# Shaping a nanobody against a lipocalin-like domain

The target is a lipocalin-like domain-containing protein: MSLDDKRAQISAMFYLSIDDADIDDCLGVSSISVSGNWIDFNISKCELKETRSAPGELVQQELSATCTDSSEANESFIREQCDGYGLLRIDYSNGERKVVGTDKNPVQLSIERSGSPVAITLSLKRSSAEFSKFLKSF

The starting nanobody, numbered sequentially rather than by an antibody scheme: QVQLQESGGGLVQAGGSLRLSCAASGNDVRLFSAGWYRQAPGKEREFVAAIYRFGKTNYADSVKGRFTISRDNAKNTVYLQMNSLKPEDTAVYYCASLQNDYWGQGTQVTVSS

Modelled complex:
């Protein structure tokens, strides 16, 4: 476990549909510019794991997030977002903001309603040419 | 068209307090998720505090216990209460809407020794 994992916890997860996003991204650059109105998914728990098993291989990205608001309205809203493709923004407790997905390789979330008490679980499992990028400010 | 307006900056002695305000104009922008950042001359902009739509807050280690972020949804305004100010808190403070990454023009805070 790296020092970054010990210090930074995920505080929020936002979603922006690719259809609503204005994106400026370059391969090999560690930051990305995204303009649009991010939707806060009100997560209570979120984990993001990114691994590249060997040089030259793709990055495997795995995300799991939990939303305890299991109301019908919130579930329907989230399912509508999950039908399409977009970008995820992960805000960390230390102020870092990272974006999963790009205009050329957007994400799609899977949704599951389960548990006791019932919660909504959002997940993705995908490959990417690059690790998630830092959201540019200004 | 969205305008974020910071206010409440000024000159204060070390140990003193200031309260910064950030108000958004325009009907389309709500400050549900907002943050404060600061930039001292010759340094990079750094994170200070954030408040998220559903109430969670985060603070930079350098300000924990001294600064408090809060929000008044009825006024569409976010506040930063800064207590026990130190000279190293001197900076231009920027408000940001974290939902759409709009930024204000900044307000100067100067803490004299």
């Amino acid at each position: 476990m790296s020092l970054d994992d010990k210090r930074a916890q995920i505080s929020a997860m936002f979603y922006l549909s690719i259809d609503d996003a204005d994106i400026d991204d370059c391969l090999g650059v560690s930051s990305i510019s995204v303009s649009g109105n991010w939707i806060d998914f009100n997560i209570s728990k979120c984990e993001l794991k990114e691994t590249r098993s060997a040089p030259g291989e793709l990055v495997q990205q795995e995300l799991s997030a939990t939303c305890t608001d299991s109301s019908e309205a919130n579930e329907s809203f989230i399912r509508e977002q999950c039908d399409g493709y977009g970008l995820l923004r992960i805000d960390y407790s230390n102020g870092e903001r990272k974006v999963v997905g790009t205009d050329k390789n957007p994400v799609q979330l899977s949704i599951e309603r389960s548990g006791s008490p019932v919660a909504i679980t959002l997940s993705l499992k995908r490959s990417s040419a690059e690790f998630s990028k830092f959201l540019k400010s200004f | 068209q969205v305008q974020l307006q910071e206010s409440g900056g000024g000159l204060v002695q070390a140990g003193g307090s200031l309260r910064l305000s950030c108000a958004a104009s325009g009907n389309d922008v709500r400050l549900f998720s907002a943050g404060w950042y600061r930039q001292a001359p010759g340094k990079e902009r750094e994170f200070v505090a954030a408040i998220y739509r559903f109430g969670k807050t985060n603070y930079a280690d350098s300000v924990k216990g001294r600064f408090t972020i809060s929000r008044d949804n009825a006024k569409n305004t976010v506040y930063l209460q800064m207590n026990s100010l130190k000279p190293e808190d001197t900076a231009v403070y920027y408000c940001a809407s974290l939902q759409n990454d709009y930024w204000g023009q900044g307000t100067q805070v100067t803490v004299s020794s």

All structures and effects described here come from computation, and none has been measured.

## The CDR2 and CDR3 contacts

The first candidate is Y52T, in CDR2. The binder's tyrosine lies against target A12, F14 and D91 and hydrogen-bonds to D91. Compared with the starting design, our baseline, the swap is predicted to be very harmful. No reliable binding arrangement emerges, probably because threonine keeps a hydroxyl but lacks the ring's reach and broad surface.

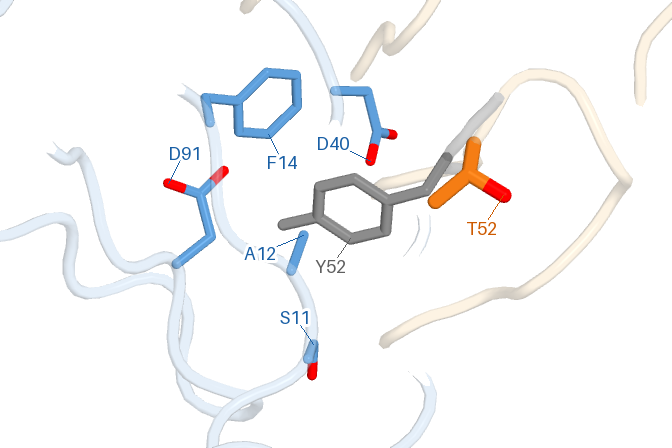
Y52T is overlaid on the baseline pose near target A12, F14 and D91, with the old side chain gray, the new one orange and the target's residues blue. Here and below, any dashes link polar atoms that lie close in one sampled model; some don't hold up in repeat predictions, and the text doesn't count them.

In CDR3, D101N removes the charge from an aspartate that forms a salt bridge with target R97. This is predicted to be harmless but no real gain, so the baseline stays. Asparagine hydrogen-bonds to target R97 and the backbone of K136, and rests against L135. These contacts may make up for the lost charge pair.

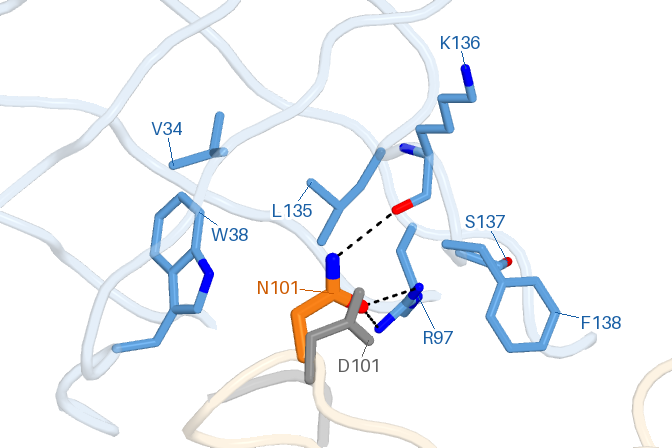
D101N is shown with target R97, L135 and K136.

F54Y/K56L changes two CDR2 residues: F54 leans on target D40 and N42, and K56 on target S11. The pair is predicted to be severely harmful, and the binder can no longer be placed with confidence. An added hydroxyl might crowd the site, or leucine might suit its polar surroundings poorly, but neither swap is isolated.

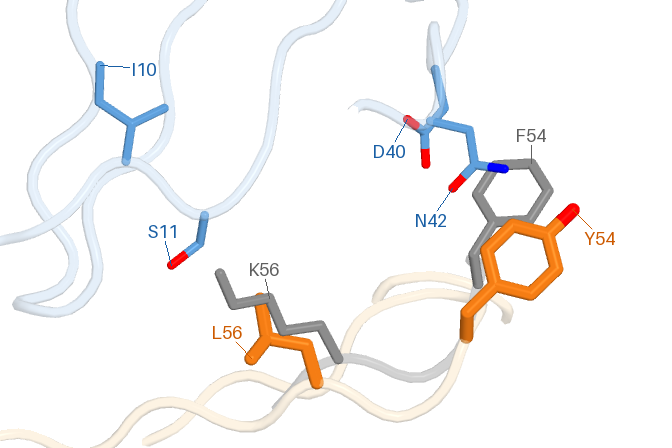
F54Y/K56L appears beside target S11, D40 and N42.

The binder's L98 hydrogen-bonds through its backbone to target R89, and L98D puts a carboxylate there. The prediction is a very harmful swap, with no dependable model of the complex. Aspartate could offer the same backbone bond, so the trouble may be the cost of partly burying a charge, even near an arginine.

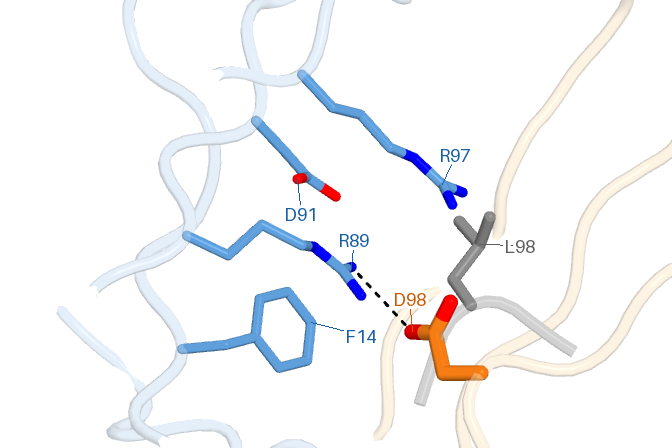
L98D is drawn among target F14, R89, D91 and R97.

Next door, Q99N shortens a residue whose backbone pairs with that of target W38. The candidate is predicted to be harmless, about level with the baseline, and is not kept. The hydrogen bond survives, as one might expect of a contact that uses no side-chain atoms.

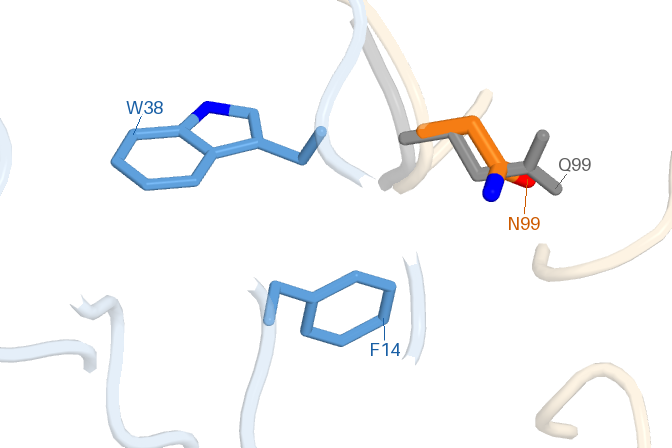
Q99N sits alongside target F14 and W38.

## The aromatic residues of CDR2

Y52W/N58Q enlarges both the ring over target A12, F14 and D91 and an asparagine that hydrogen-bonds to target S11 and touches S93. Together the swaps are predicted to be highly harmful. The binder's position becomes uncertain. There may be too little room for the added bulk at either site, or at both.

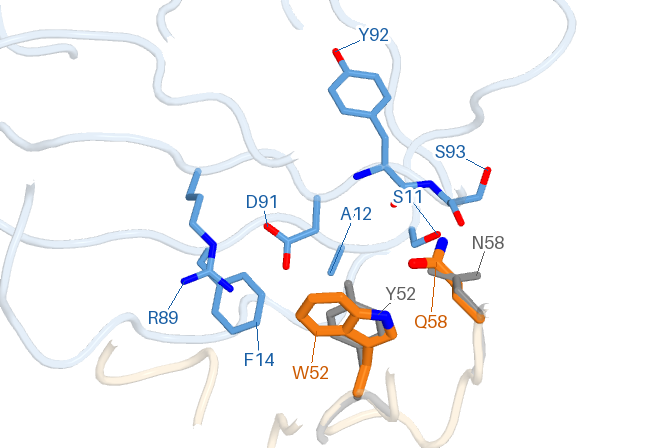
Y52W/N58Q is superimposed on the baseline pose, with target S11, F14, D91 and S93.

Y52R/N58T revisits these positions, trading the ring beside target D91 for a positive charge and the amide at target S11 for a hydroxyl. This too is predicted to be very harmful, leaving no trustworthy complex. Arginine could in principle pair with the aspartate, but its flexible chain may be a poor substitute for a ring. Threonine's share of the harm is unknown.

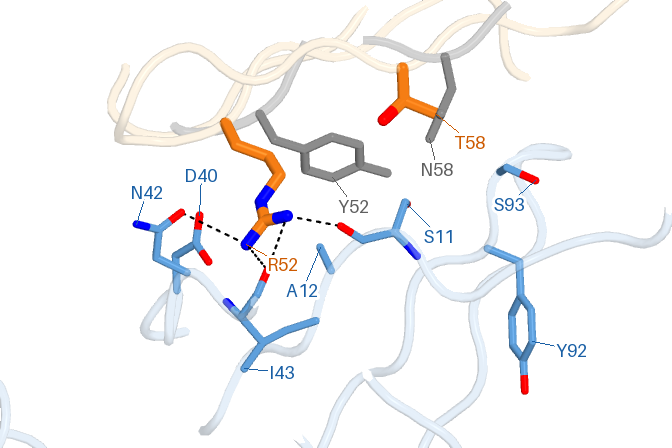
Y52R/N58T is shown near target S11, A12, D40 and S93.

Y52N alone puts a small amide where tyrosine covers target A12, F14 and D91. A strongly harmful effect is predicted, again without a settled binding geometry. Every replacement tried here is consistent with a site that needs tyrosine's particular combination of ring size and hydroxyl placement.

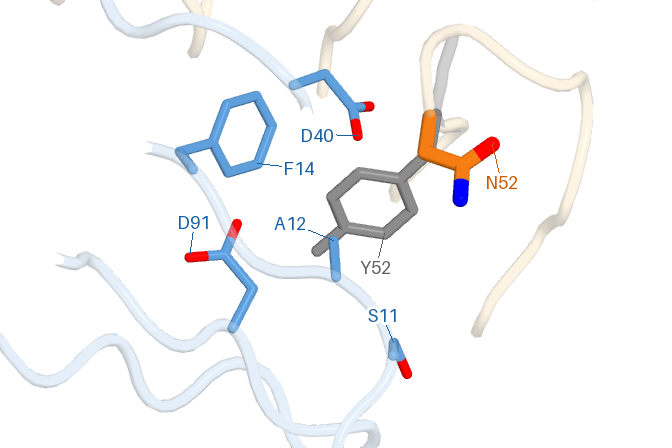
Y52N is laid onto the baseline pose beside target A12, F14 and D91.

F54Y/D101R adds a hydroxyl to the ring against target D40 and N42 and reverses the charge facing target R97. The combination is predicted to be very harmful, and no convincing pose results. Repulsion between arginines is plausible. However, F54Y also appeared in an earlier harmful pair, so the charge reversal cannot be singled out.

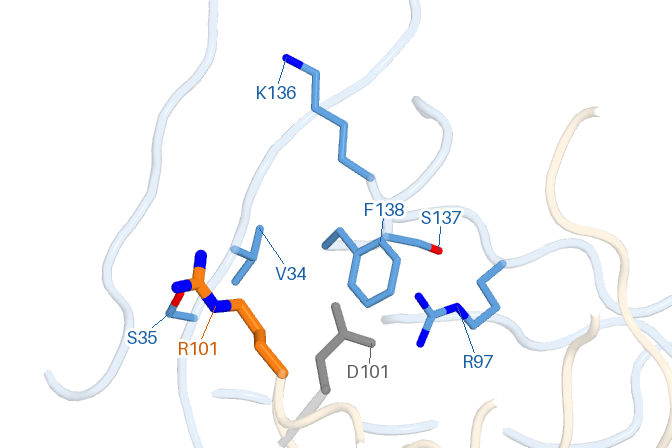
D101R is overlaid on the baseline pose near target R97, K136 and F138.

## CDR2 around target S11

R53M/K56R replaces an arginine that only grazes target D40 and the lysine resting on target S11. This candidate is predicted to be harmful. Methionine stays just as marginal, while the binder's R56 hydrogen-bonds to the backbone of target S11. Binder Y52 gains contact with that serine but loses its hydrogen bond to target D91, and binder F54 comes off target D40. These neighboring losses probably outweigh the gains.

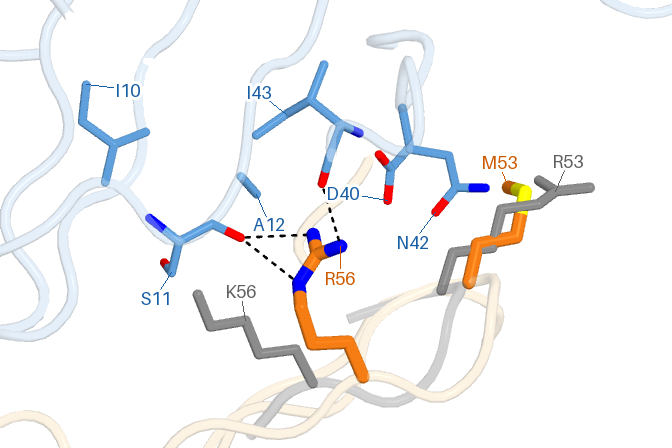
R53M/K56R is pictured with target S11, D40 and N42.

N58G removes the side chain that hydrogen-bonds to target S11 and lies against S93. The swap is predicted to be helpful, and this candidate becomes the baseline. Glycine itself hardly meets the target, but binder Y59 now pairs its backbone with that of target S93. Binder Y52 also reaches target S11 and binder Q99 reaches target F14, although binder N100 loses its hydrogen bond to target N37. Glycine's small size or flexibility likely lets the two backbones approach.

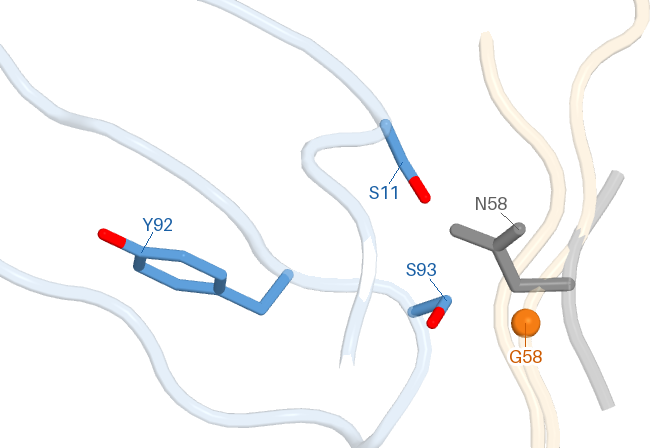
N58G is shown next to target S11, Y92 and S93.

## CDR3 and CDR1 around target F14

On the new baseline, Q99T replaces a glutamine that touches target F14 and shares a backbone hydrogen bond with target W38. Predicted to be helpful, it joins N58G in the baseline. The bond remains and the F14 contact goes, so the contacts do not explain the gain. Perhaps branched threonine favors an extended backbone more than glutamine or asparagine does.

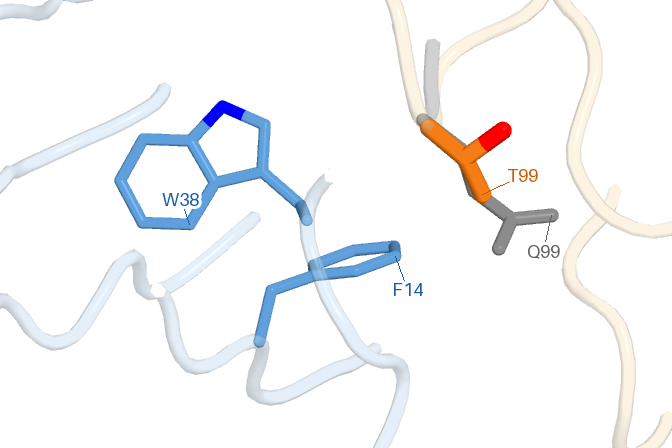
Q99T appears with target F14 and W38.

S33N/T99A alters a CDR1 serine hydrogen-bonded to target D40 and the threonine paired with target W38. The predicted effect is harmful. Binder N33 keeps the D40 bond, both new residues touch target F14, and binder R53 gains a salt bridge to target D40 plus a hydrogen bond and packing with N42. However, the backbone of binder A99 bonds to target R89 instead of W38. Losing that pairing may cost more than the additions repay, though either swap could be responsible.

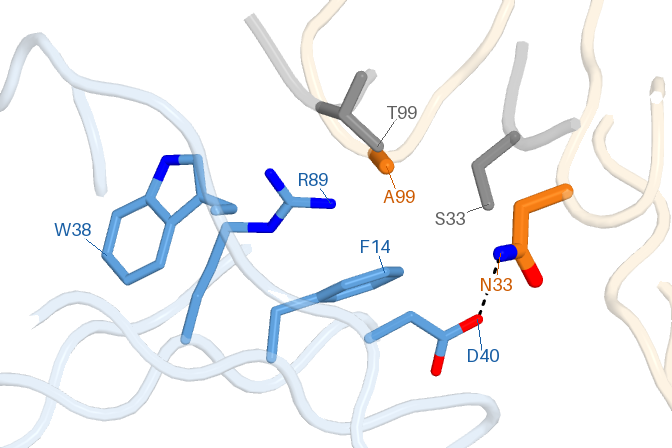
S33N/T99A is drawn with target F14, W38, D40 and R89.

## Positions facing target F138 and N42

D101E lengthens an aspartate that, in the current baseline, merely brushes target F138. The swap is predicted to be harmful. Yet glutamate forms salt bridges with target R89 and R97 and settles against F138. These contacts do not account for the outcome, although stripping water from charges and restraining a longer chain can be costly.

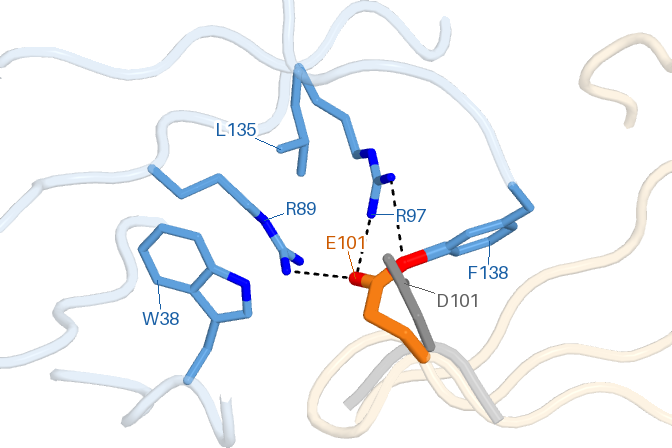
D101E is shown among target R89, R97 and F138.

F54N/D101E combines that same swap near target F138 with an amide in place of the ring on target D40 and N42. The pair is predicted to be helpful, and both swaps enter the baseline. Binder N54 hydrogen-bonds to the backbones of target S11 and I43, and through its own backbone to N42. Binder R53 gains a backbone hydrogen bond to target D40 and contact with N42, while binder T99 meets target F14. The glutamate now only skims target V34, S35 and F138. Since D101E alone is harmful, the gain points to F54N, whose amide probably suits this polar patch better than a ring.

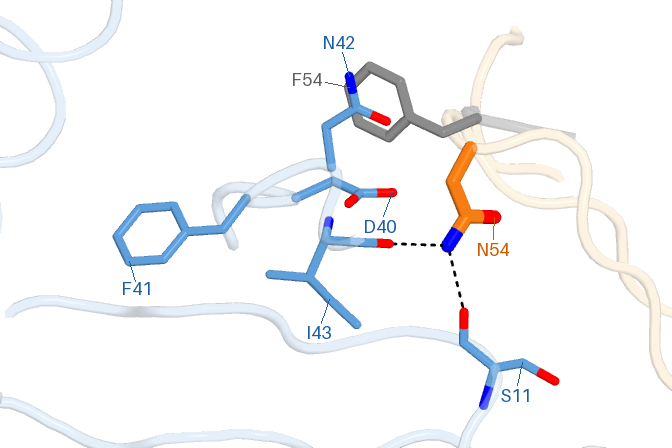
F54N is pictured beside target S11, D40, N42 and I43.

## What this target wants from a binder

The best design carries F54N/N58G/Q99T/D101E and is predicted to be far better than the start, with a confidently modelled interface.

Its sequence: QVQLQESGGGLVQAGGSLRLSCAASGNDVRLFSAGWYRQAPGKEREFVAAIYRNGKTGYADSVKGRFTISRDNAKNTVYLQMNSLKPEDTAVYYCASLTNEYWGQGTQVTVSS

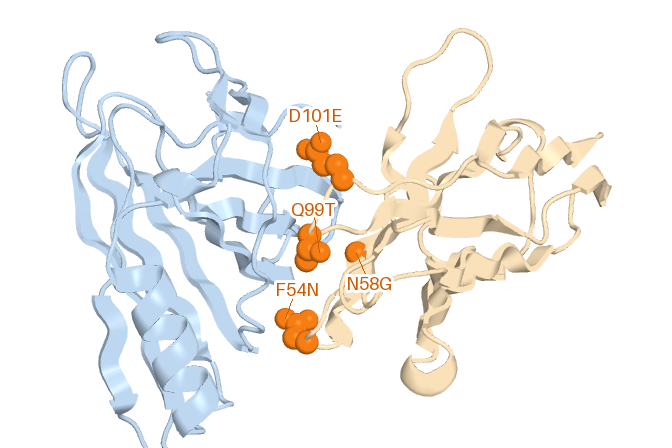
The whole final complex shows the target in pale blue and the binder in pale orange, with side chains that differ from the start as orange spheres.

The predictions favor tyrosine at binder position 52, covering target S11, A12 and F14 and hydrogen-bonding to D91. Around it, they favor compact residues that allow backbone hydrogen bonds: asparagine at 54, glycine at 58 so that binder Y59 can pair with target S93, and threonine at 99 opposite target W38.

The best design also retains binder L98 at target R89, binder S33 and R53 at target D40, and binder K56 at target S11 and S44. The framework supplies aromatic packing, with its F47 against target N94 and G95, and its Y37 and W103 against target F138. Position 101 appears not to need a salt bridge.

The predictions argue against replacing Y52, placing aspartate at 98 or using D101E alone. Tyrosine at 54, arginine at 101 and alanine at 99 are suspect, though each was seen only in a pair. Overall, they favor a close fit between backbones over extra charge pairs.